# Designing a minibinder against a Streptomyces NTF2 family protein

The target is a Streptomyces protein of the nuclear transport factor 2 (NTF2) family.

Target sequence: MSRNQDVLALAERYLTLWNDPDDAARRTLAEELFTDGGTYTDPNIEARGAEAIAAYIAAERLKFGDLVFTIGQLISSHHGVALFTWELGPAGAGTPVATGFDTVFIEKDRLAGVYGFFA

The site lies mostly on β-strands and mixes aromatic and aliphatic side chains with polar ones. The binder is a helical protein of 92 residues.

Starting binder: SILFFSFQNSEEDFKTLLKSMFEFAKRIGEGEKEIEDIARKAASGELDEEELEELIEKADSPPVLIFLLFFLYLVRNGVDLKRIVDFVLANQ

In silico complex, binder last:
């Protein structure tokens, strides 16, 4: 796989944390995806470590009901930093209700940081 | 505000994303001055791909790194940085 495909695959696995209703599976995946001390930051919060990140996502995802996050486009990547888009919408072929942008900081194929921002 | 669009790599998409990056830096209280300084250098034609790569290597502020990564993308795709930046700064 190309470097860009590896980055997108990692970002897609990260989005699974938001889509999966299974709290135990989310905690396990977060431990696999994030480095020790890895962080998630958006305008409202900074969560440090897989446990805190999984707990934040578990609470916040309830606001979206049955809406699903899907990977959009890789906008830019340089060494271990990548900016990509995601869409939020009904499962299947429905029209997205929102688009967002996340940046991932990657160390040895794990997430050292995720920065989410939206207008 | 909620952003509703499909990213098409258009000039309008780049303006929207750039504006969002300024708002992000402002909301988290970090990097806004540095981002503005970089944007002004880009608008004056003072930044090329090599200079952006060097800035990315030295930057330690996440909002600044995110912003630089976006500008690197624009340069690599031959986008007119001056027009994008002038528009965004004029409409803040």
């Amino acid at each position: 796989m190309s470097r860009n495909q590896d980055v997108l695959a990692l970002a897609e696995r990260y989005l699974t944390l938001w889509n999966d209703p299974d709290d135990a599976a989310r905690r396990t995946l977060a431990e696999e995806l994030f480095t020790d001390g890895g962080t998630y930051t958006d305008p409202n919060i900074e969560a440090r470590g897989a446990e805190a990140i999984a707990a934040y996502i578990a609470a916040e995802r309830l606001k979206f009901g049955d809406l699903v996050f899907t990977i959009g486009q890789l906008i830019s990547s340089h060494h271990g930093v990548a900016l990509f888009t995601w869409e939020l919408g009904p499962a299947g072929a429905g029209t997205p209700v929102a688009t967002g942008f996340d940046t991932v900081f990657i160390e040895k194929d794990r997430l050292a940081g995720v920065y989410g921002f939206f207008a | 505000s909620i952003l509703f669009f499909s990213f098409q790599n258009s000039e309008e998409d780049f303006k929207t994303l750039l504006k969002s990056m300024f708002e992000f830096a402002k909301r988290i209280g970090e990097g806004e001055k540095e981002i503005e300084d970089i944007a002004r250098k880009a608008a004056s034609g003072e930044l090329d791909e090599e200079e952006l790569e060097e800035l990315i290597e030295k930057a330690d502020s996440p909002p600044v790194l995110i912003f630089l990564l976006f500008f690197l993308y624009l340069v690599r795709n031959g986008v007119d940085l001056k027009r994008i930046v002038d528009f965004v700064l004029a409409n803040q």

All structures and changes in binding described here are computed, and none is measured. Each round mutates the running best, initially the starting binder, and is compared with it. Mutations are always in the binder.

## Round 1: F70M

Following F70M, in helix 5, the binder is predicted to bind about as tightly as before. The phenylalanine only grazes target L83, while the flexible methionine rests against L83 and F101. However, binder F5, F7 and L69 each give up some packing, which may cancel the gain. The mutation is not kept.

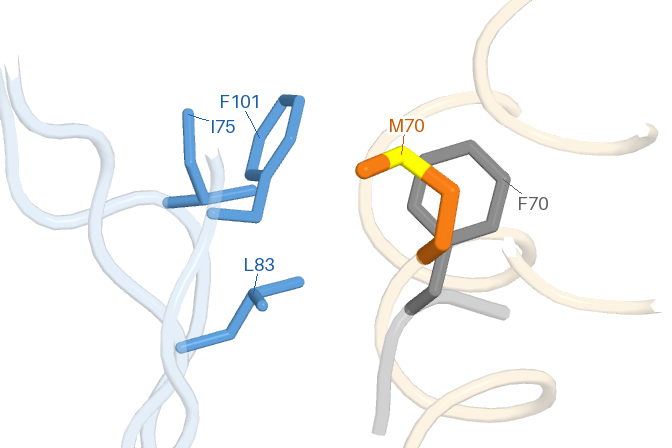
F70M near target I75, L83 and F101, with the old side chain gray, the new one orange and target residues blue. The close-ups each come from a single predicted structure, whose polar contacts are dashed; the text counts only contacts that most of the models share.

## Round 2: F7A and P62D

My read on F7A with P62D is a probable large loss in affinity. In helix 1, F7 covers target I75, T85 and F101; in helix 5, P62 sits against target F105 and Y115. The variant has no reliable docked arrangement. Removing a ring and placing a charge beside aromatics could both be costly, but the pair cannot be separated. Both are dropped.

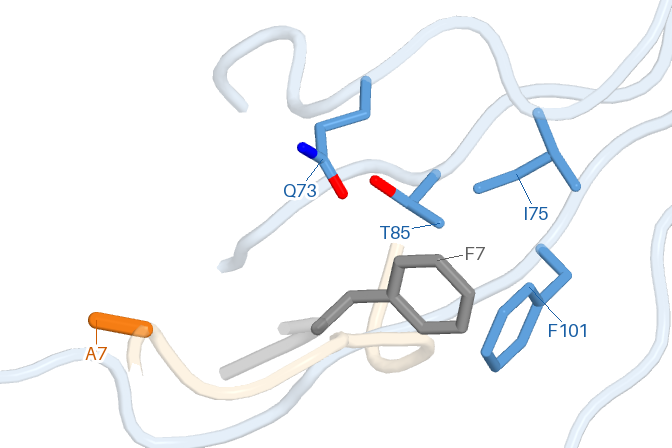
F7A with target Q73, I75, T85 and F101, the variant overlaid on the earlier design's pose.

## Round 3: F7R

The predicted effect of F7R on target engagement is negligible. Arginine trades the ring's packing for a salt bridge to target E87, and binder R27 gains a hydrogen bond to the target D42 backbone. Polar contacts can apparently compensate for losing this ring. The running best stands.

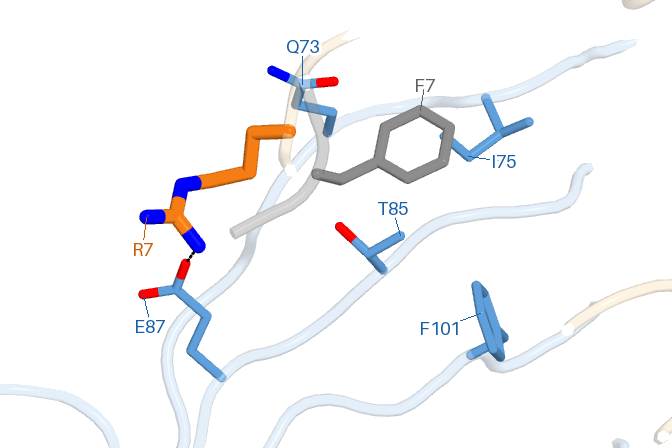
F7R with target Q73, I75, T85, E87 and F101.

## Round 4: L3V

With L3V, in helix 1, the modelled hold on the target is essentially unchanged. Leucine brushes target A98, T99 and A119, whereas valine packs against F118. Binder S1 gains a hydrogen bond to target D102, but binder F7 leaves target I75 and binder L69 leaves target H78. The exchange seems even, and L3 stays.

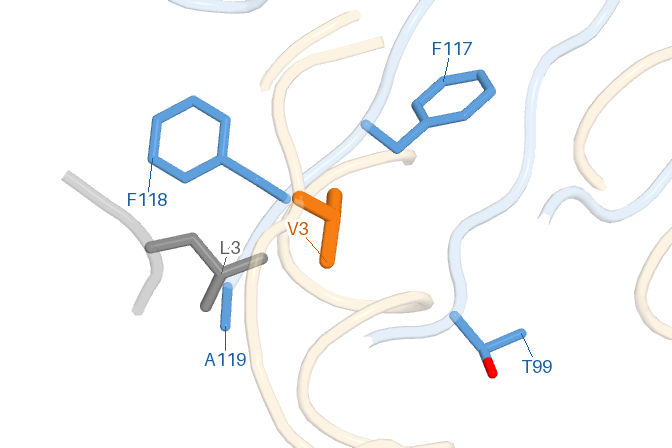
L3V with target T99, F117, F118 and A119, the old binder overlaid on the new pose.

## Round 5: I66V and Y73F

The short version for I66V and Y73F, both in helix 5, is no expected change in binding. The smaller valine keeps target T103 and F117, loses Y115, and picks up L83 and F101. Position 73 contacts target I75 with or without its hydroxyl. Both mutations preserve nonpolar packing, which may explain the tie. Neither is kept.

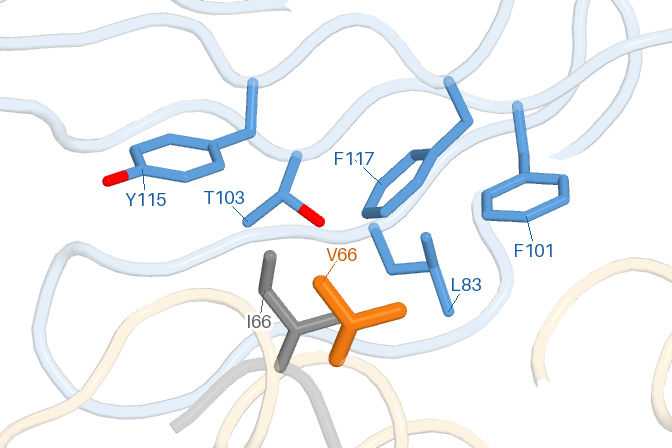
I66V with target L83, F101, T103, Y115 and F117.

## Round 6: L65I

According to the modelling, L65I in helix 5 likely enhances binding. Leucine contacts target F105, and isoleucine reaches V81 as well. The two are isomers, so branching nearer the backbone plausibly fits this hydrophobic patch better. The gain comes although binder F5 loses its backbone hydrogen bond to target T99. L65I joins the running best.

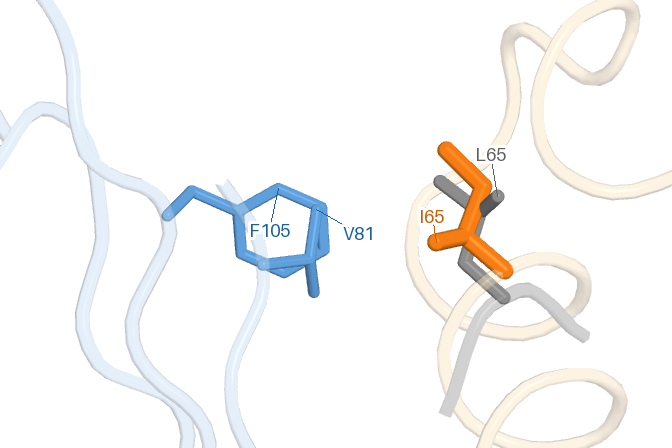
L65I with target V81 and F105.

## Round 7: F5E

Following F5E, in helix 1, the binder is expected to bind more tightly. By now F5 only skims target T99, and glutamate lies just as lightly along P96 through T99. Elsewhere, binder F24 and R27 lose contacts with target T41 and P43, so the contacts do not explain the gain. Perhaps a charged residue suits this loosely engaged position better than a greasy ring. F5E is carried forward.

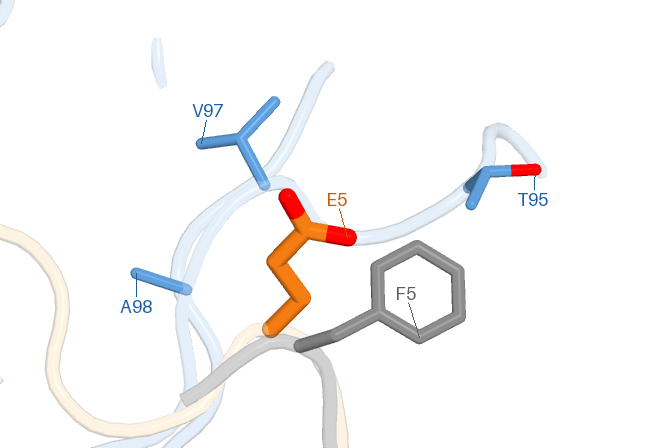
F5E with target T95, V97 and A98.

## Round 8: I2D and I56T

For I2D with I56T, my read is that predicted affinity falls sharply. In helix 1, I2 packs against target A98, while aspartate merely approaches E87, a like charge. In helix 4, threonine retains isoleucine's contact with target H78. The binder shifts, F4 loses its backbone hydrogen bond with target T99, and both F4 and F7 leave target F101. Disturbing helix 1 may be the cost, though neither mutation is isolated. Both are discarded.

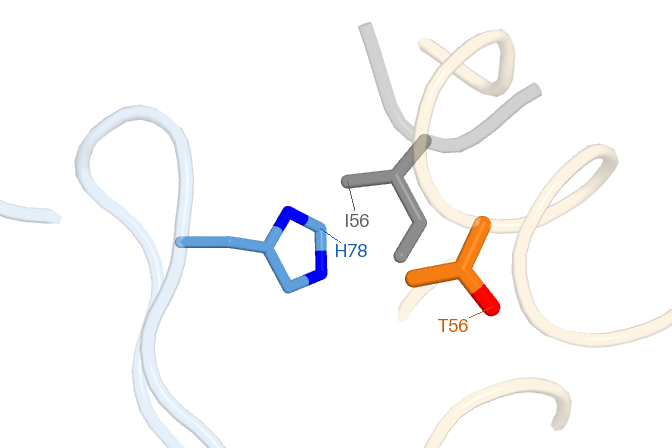
I56T beside target H78.

## Round 9: N9Y

Computed target engagement drops steeply with N9Y, in helix 1. Asparagine hardly meets target Q73, whereas tyrosine packs on T85 and hydrogen-bonds to it. Yet the binder moves, again losing the backbone bond from F4 to target T99 and the packing of F4 and F7 on target F101. The bulky ring seems to win local contacts at its neighbours' expense. N9 stays.

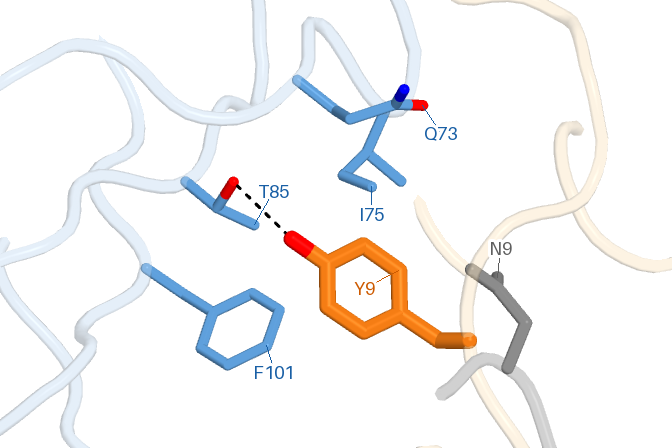
N9Y with target Q73, I75, T85 and F101.

## Round 10: E53T and E57L

With E53T and E57L, both in helix 4, the predicted hold loosens greatly. E53 lies against target H78, which the shorter threonine scarcely reaches. E57 packs against and hydrogen-bonds to target H78 and H79, while leucine retains only packing on H79. Glutamate can accept hydrogen bonds from histidine and leucine cannot, a plausible part of the loss. The pair is dropped.

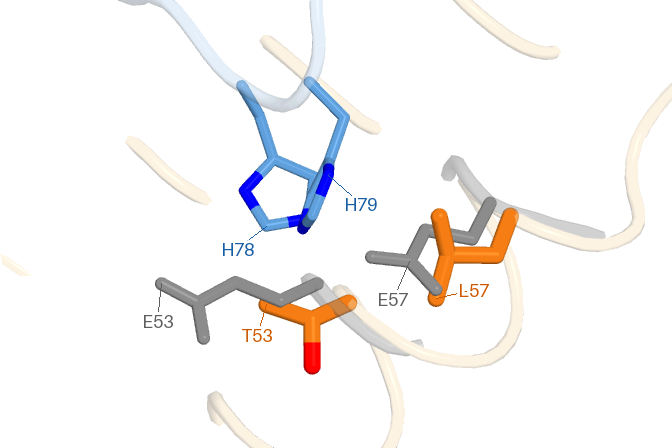
E57L and E53T with target H78 and H79.

## Round 11: E53Q and L72N

In short, E53Q with L72N is predicted to bind much worse. Glutamine at 53 has no lasting target contact, giving up H78. In helix 5, L72 skims target S76 and S77, and asparagine skims only S76. The binder shifts, loosening F4 from target T99 and F101, and F24 from target P43. The charge at 53 may matter, but L72N confounds the test. Neither is retained.

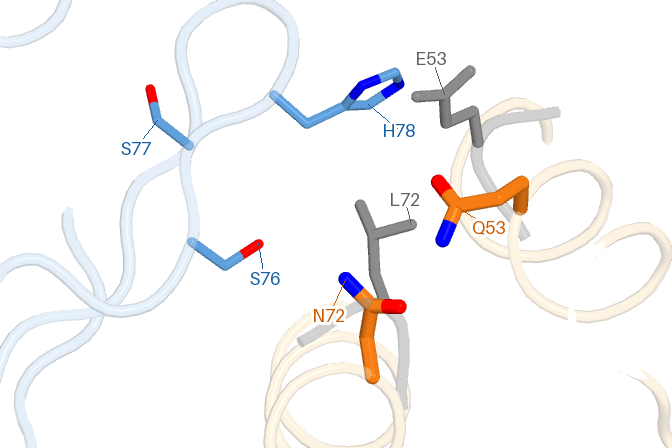
E53Q and L72N with target S76, S77 and H78.

## Round 12: F4Y and P62W

The modelling suggests that F4Y with P62W greatly diminishes binding. F4, in helix 1, packs on target F101 and pairs its backbone with T99, while P62 rests on target F105 and Y115. No dependable pose emerges for the variant. Tryptophan may be too bulky for proline's place, though tyrosine's added hydroxyl could also interfere. The running best stands.

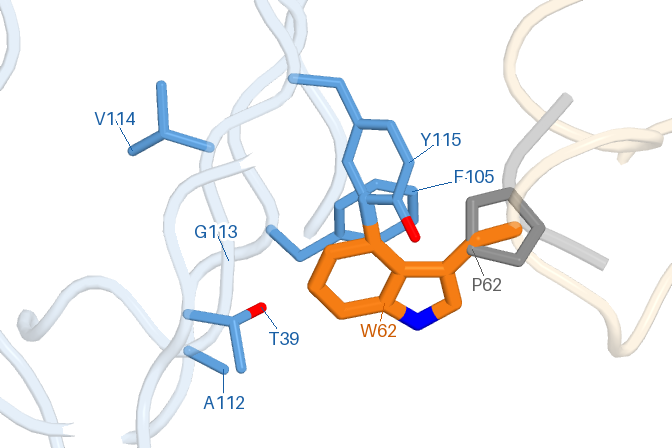
P62W with target T39, F105, A112, G113, V114 and Y115.

## Round 13: L17M and Y73F

Following L17M and Y73F, the binder is predicted to bind less tightly. L17, in helix 2, touches target F101 and F117, but methionine keeps only F101. Binder M21 also moves from F117 to F101, while position 73 stays on target I75. Weaker coverage of F117 may contribute, although the mutations are not separated. Both are dropped.

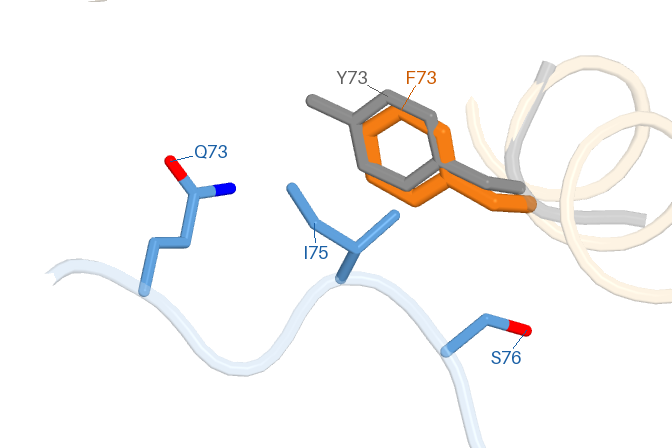
Y73F with target Q73, I75 and S76.

## Round 14: L72E

My read on L72E is probably no real difference in predicted affinity. Where leucine grazes target S76 and S77, glutamate hydrogen-bonds to S76 and H78, a sensible match for this polar edge. But the binder shifts, with F4 leaving target F101 and F24 leaving target P43 and F117. Gains and losses appear to balance, and the mutation is not kept.

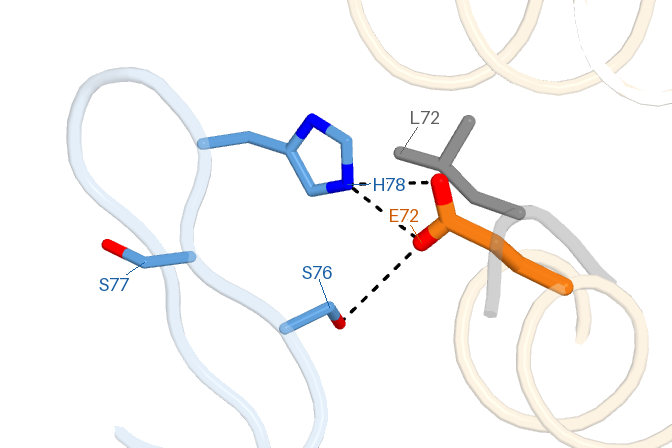
L72E with target S76, S77 and H78.

## Round 15: E53L and I66V

E53L with I66V reduces modelled target engagement. Leucine still packs against target H78 but lacks glutamate's charge. Valine keeps target T103 and exchanges Y115 for F117. Since I66V was part of a tie in round 5, suspicion leans toward position 53, without proof. The running best is unchanged.

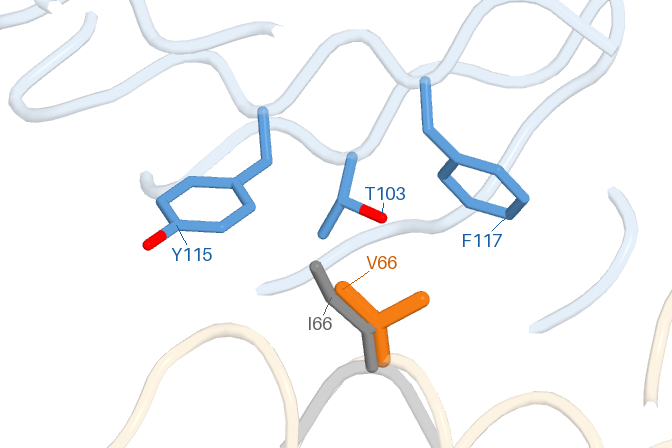
I66V with target T103, Y115 and F117.

## Round 16: S20Q and Y73F

With S20Q and Y73F, the predicted hold on the target tightens. In helix 2, serine touches target F118; the longer glutamine packs on P43 and F117 and hydrogen-bonds to the F118 backbone. F73 extends from target I75 to Q73, L83, T85 and F101.

The binder shifts, bringing its D13, T16 and L17 onto target A119. F4 loses target T99 and F101, so those contacts are evidently not indispensable. Y73F appeared earlier without a gain, hinting that glutamine or the combination matters. Both mutations enter the running best.

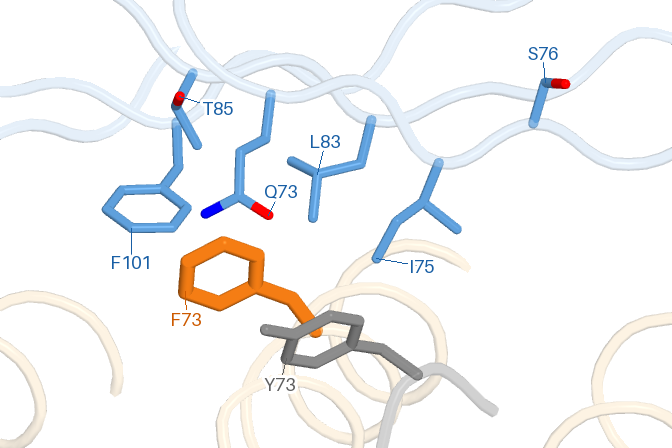
Y73F with target Q73, I75, S76, L83, T85 and F101.

## Round 17: L17V and L72E

The short version for L17V with L72E is likely better binding, as computed. Valine keeps target F101 and A119 but releases F117 and F118, while binder Q20 gains packing on F118. Position 72 trades packing on target I75 for a hydrogen bond to H78. The smaller valine may make room for Q20. L72E alone tied earlier, but in a different background, so credit remains shared. Both are carried forward.

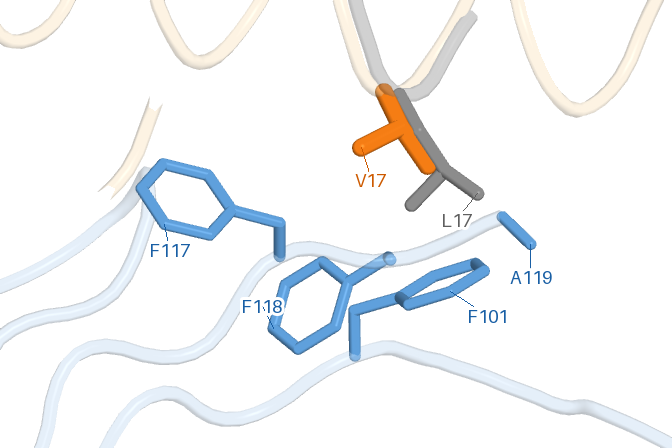
L17V with target F101, F117, F118 and A119.

## Round 18: I66V

By the model's account, I66V likely has no appreciable effect on binding. Valine holds target T103, Y115 and F117 but no longer reaches F105. Binder P62 moves from F105 to Y115, and binder L69 picks up target A82. The patch seems to accept either branched side chain, and I66 stays.

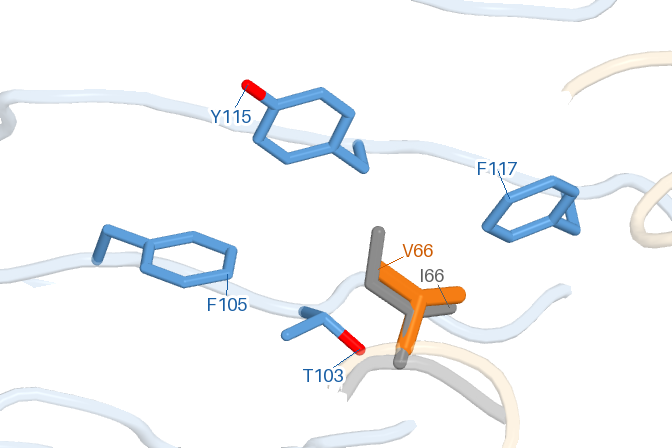
I66V with target T103, F105, Y115 and F117.

## Round 19: L3F and Q20L

Following L3F and Q20L, the binder is expected to bind far less tightly. Position 3 moves from target T85 to F118. Leucine at 20 makes no persistent contact, forfeiting glutamine's packing on target P43, F117 and F118 and its hydrogen bond to the F118 backbone. Binder R27 also loses packing on target E46. Removing the amide is a plausible cause, though L3F may share the blame. Neither is kept.

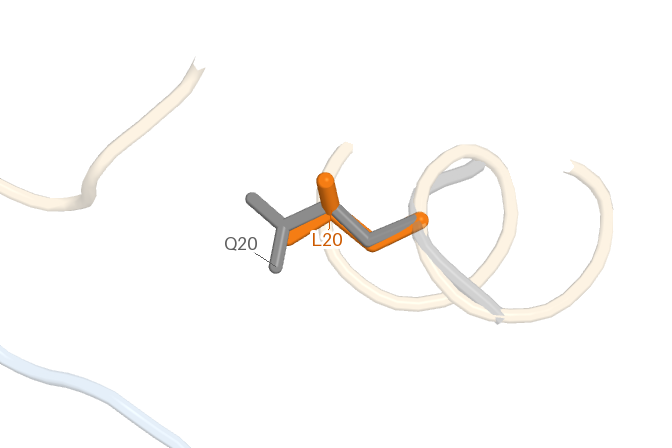
Q20L with the old binder overlaid on the new pose, and no target residue near enough to draw.

## The final design

The best design overall comes from round 17 and carries F5E, L17V, S20Q, L65I, L72E and Y73F. It is predicted to bind far better than the starting binder, with a confidently modelled interface.

Final binder: SILFESFQNSEEDFKTVLKQMFEFAKRIGEGEKEIEDIARKAASGELDEEELEELIEKADSPPVIIFLLFFEFLVRNGVDLKRIVDFVLANQ

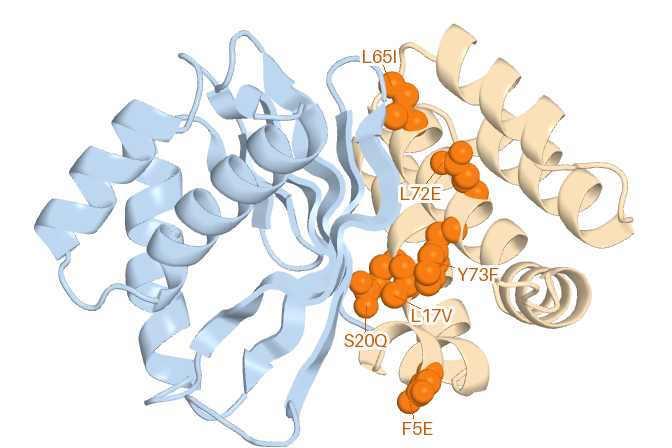
The final complex, with the target pale blue, the binder pale orange and side chains that differ from the start as orange spheres.

## What this target wants from a binder

The predictions favor nonpolar side chains across the target's strands. In binder helix 5, I65 fits target V81 and F105, and isoleucine or valine at 66 covers T103, Y115 and F117. Binder L69 meets target V81 and L83, while binder F70 and F73 lie on target F101. From the other helices, binder F7 and V17 also meet F101, and binder M21 and F24 cover target F117.

At the rim, they favor polar side chains that reach a partner. Binder Q20 bonds to the target F118 backbone, and binder R27 forms a salt bridge with target E46 and bonds to the D42 and P43 backbone. Glutamates are favored near target H78, at binder positions 53, 57 and 72, although the support comes from paired mutations. Glutamate also beats phenylalanine at the lightly engaged position 5.

The predictions argue against tyrosine at binder position 9 and, less directly, against replacing P62, E53, E57 or Q20, or making I2 and I56 polar. A new contact is favored only when the rest of the interface can accommodate it.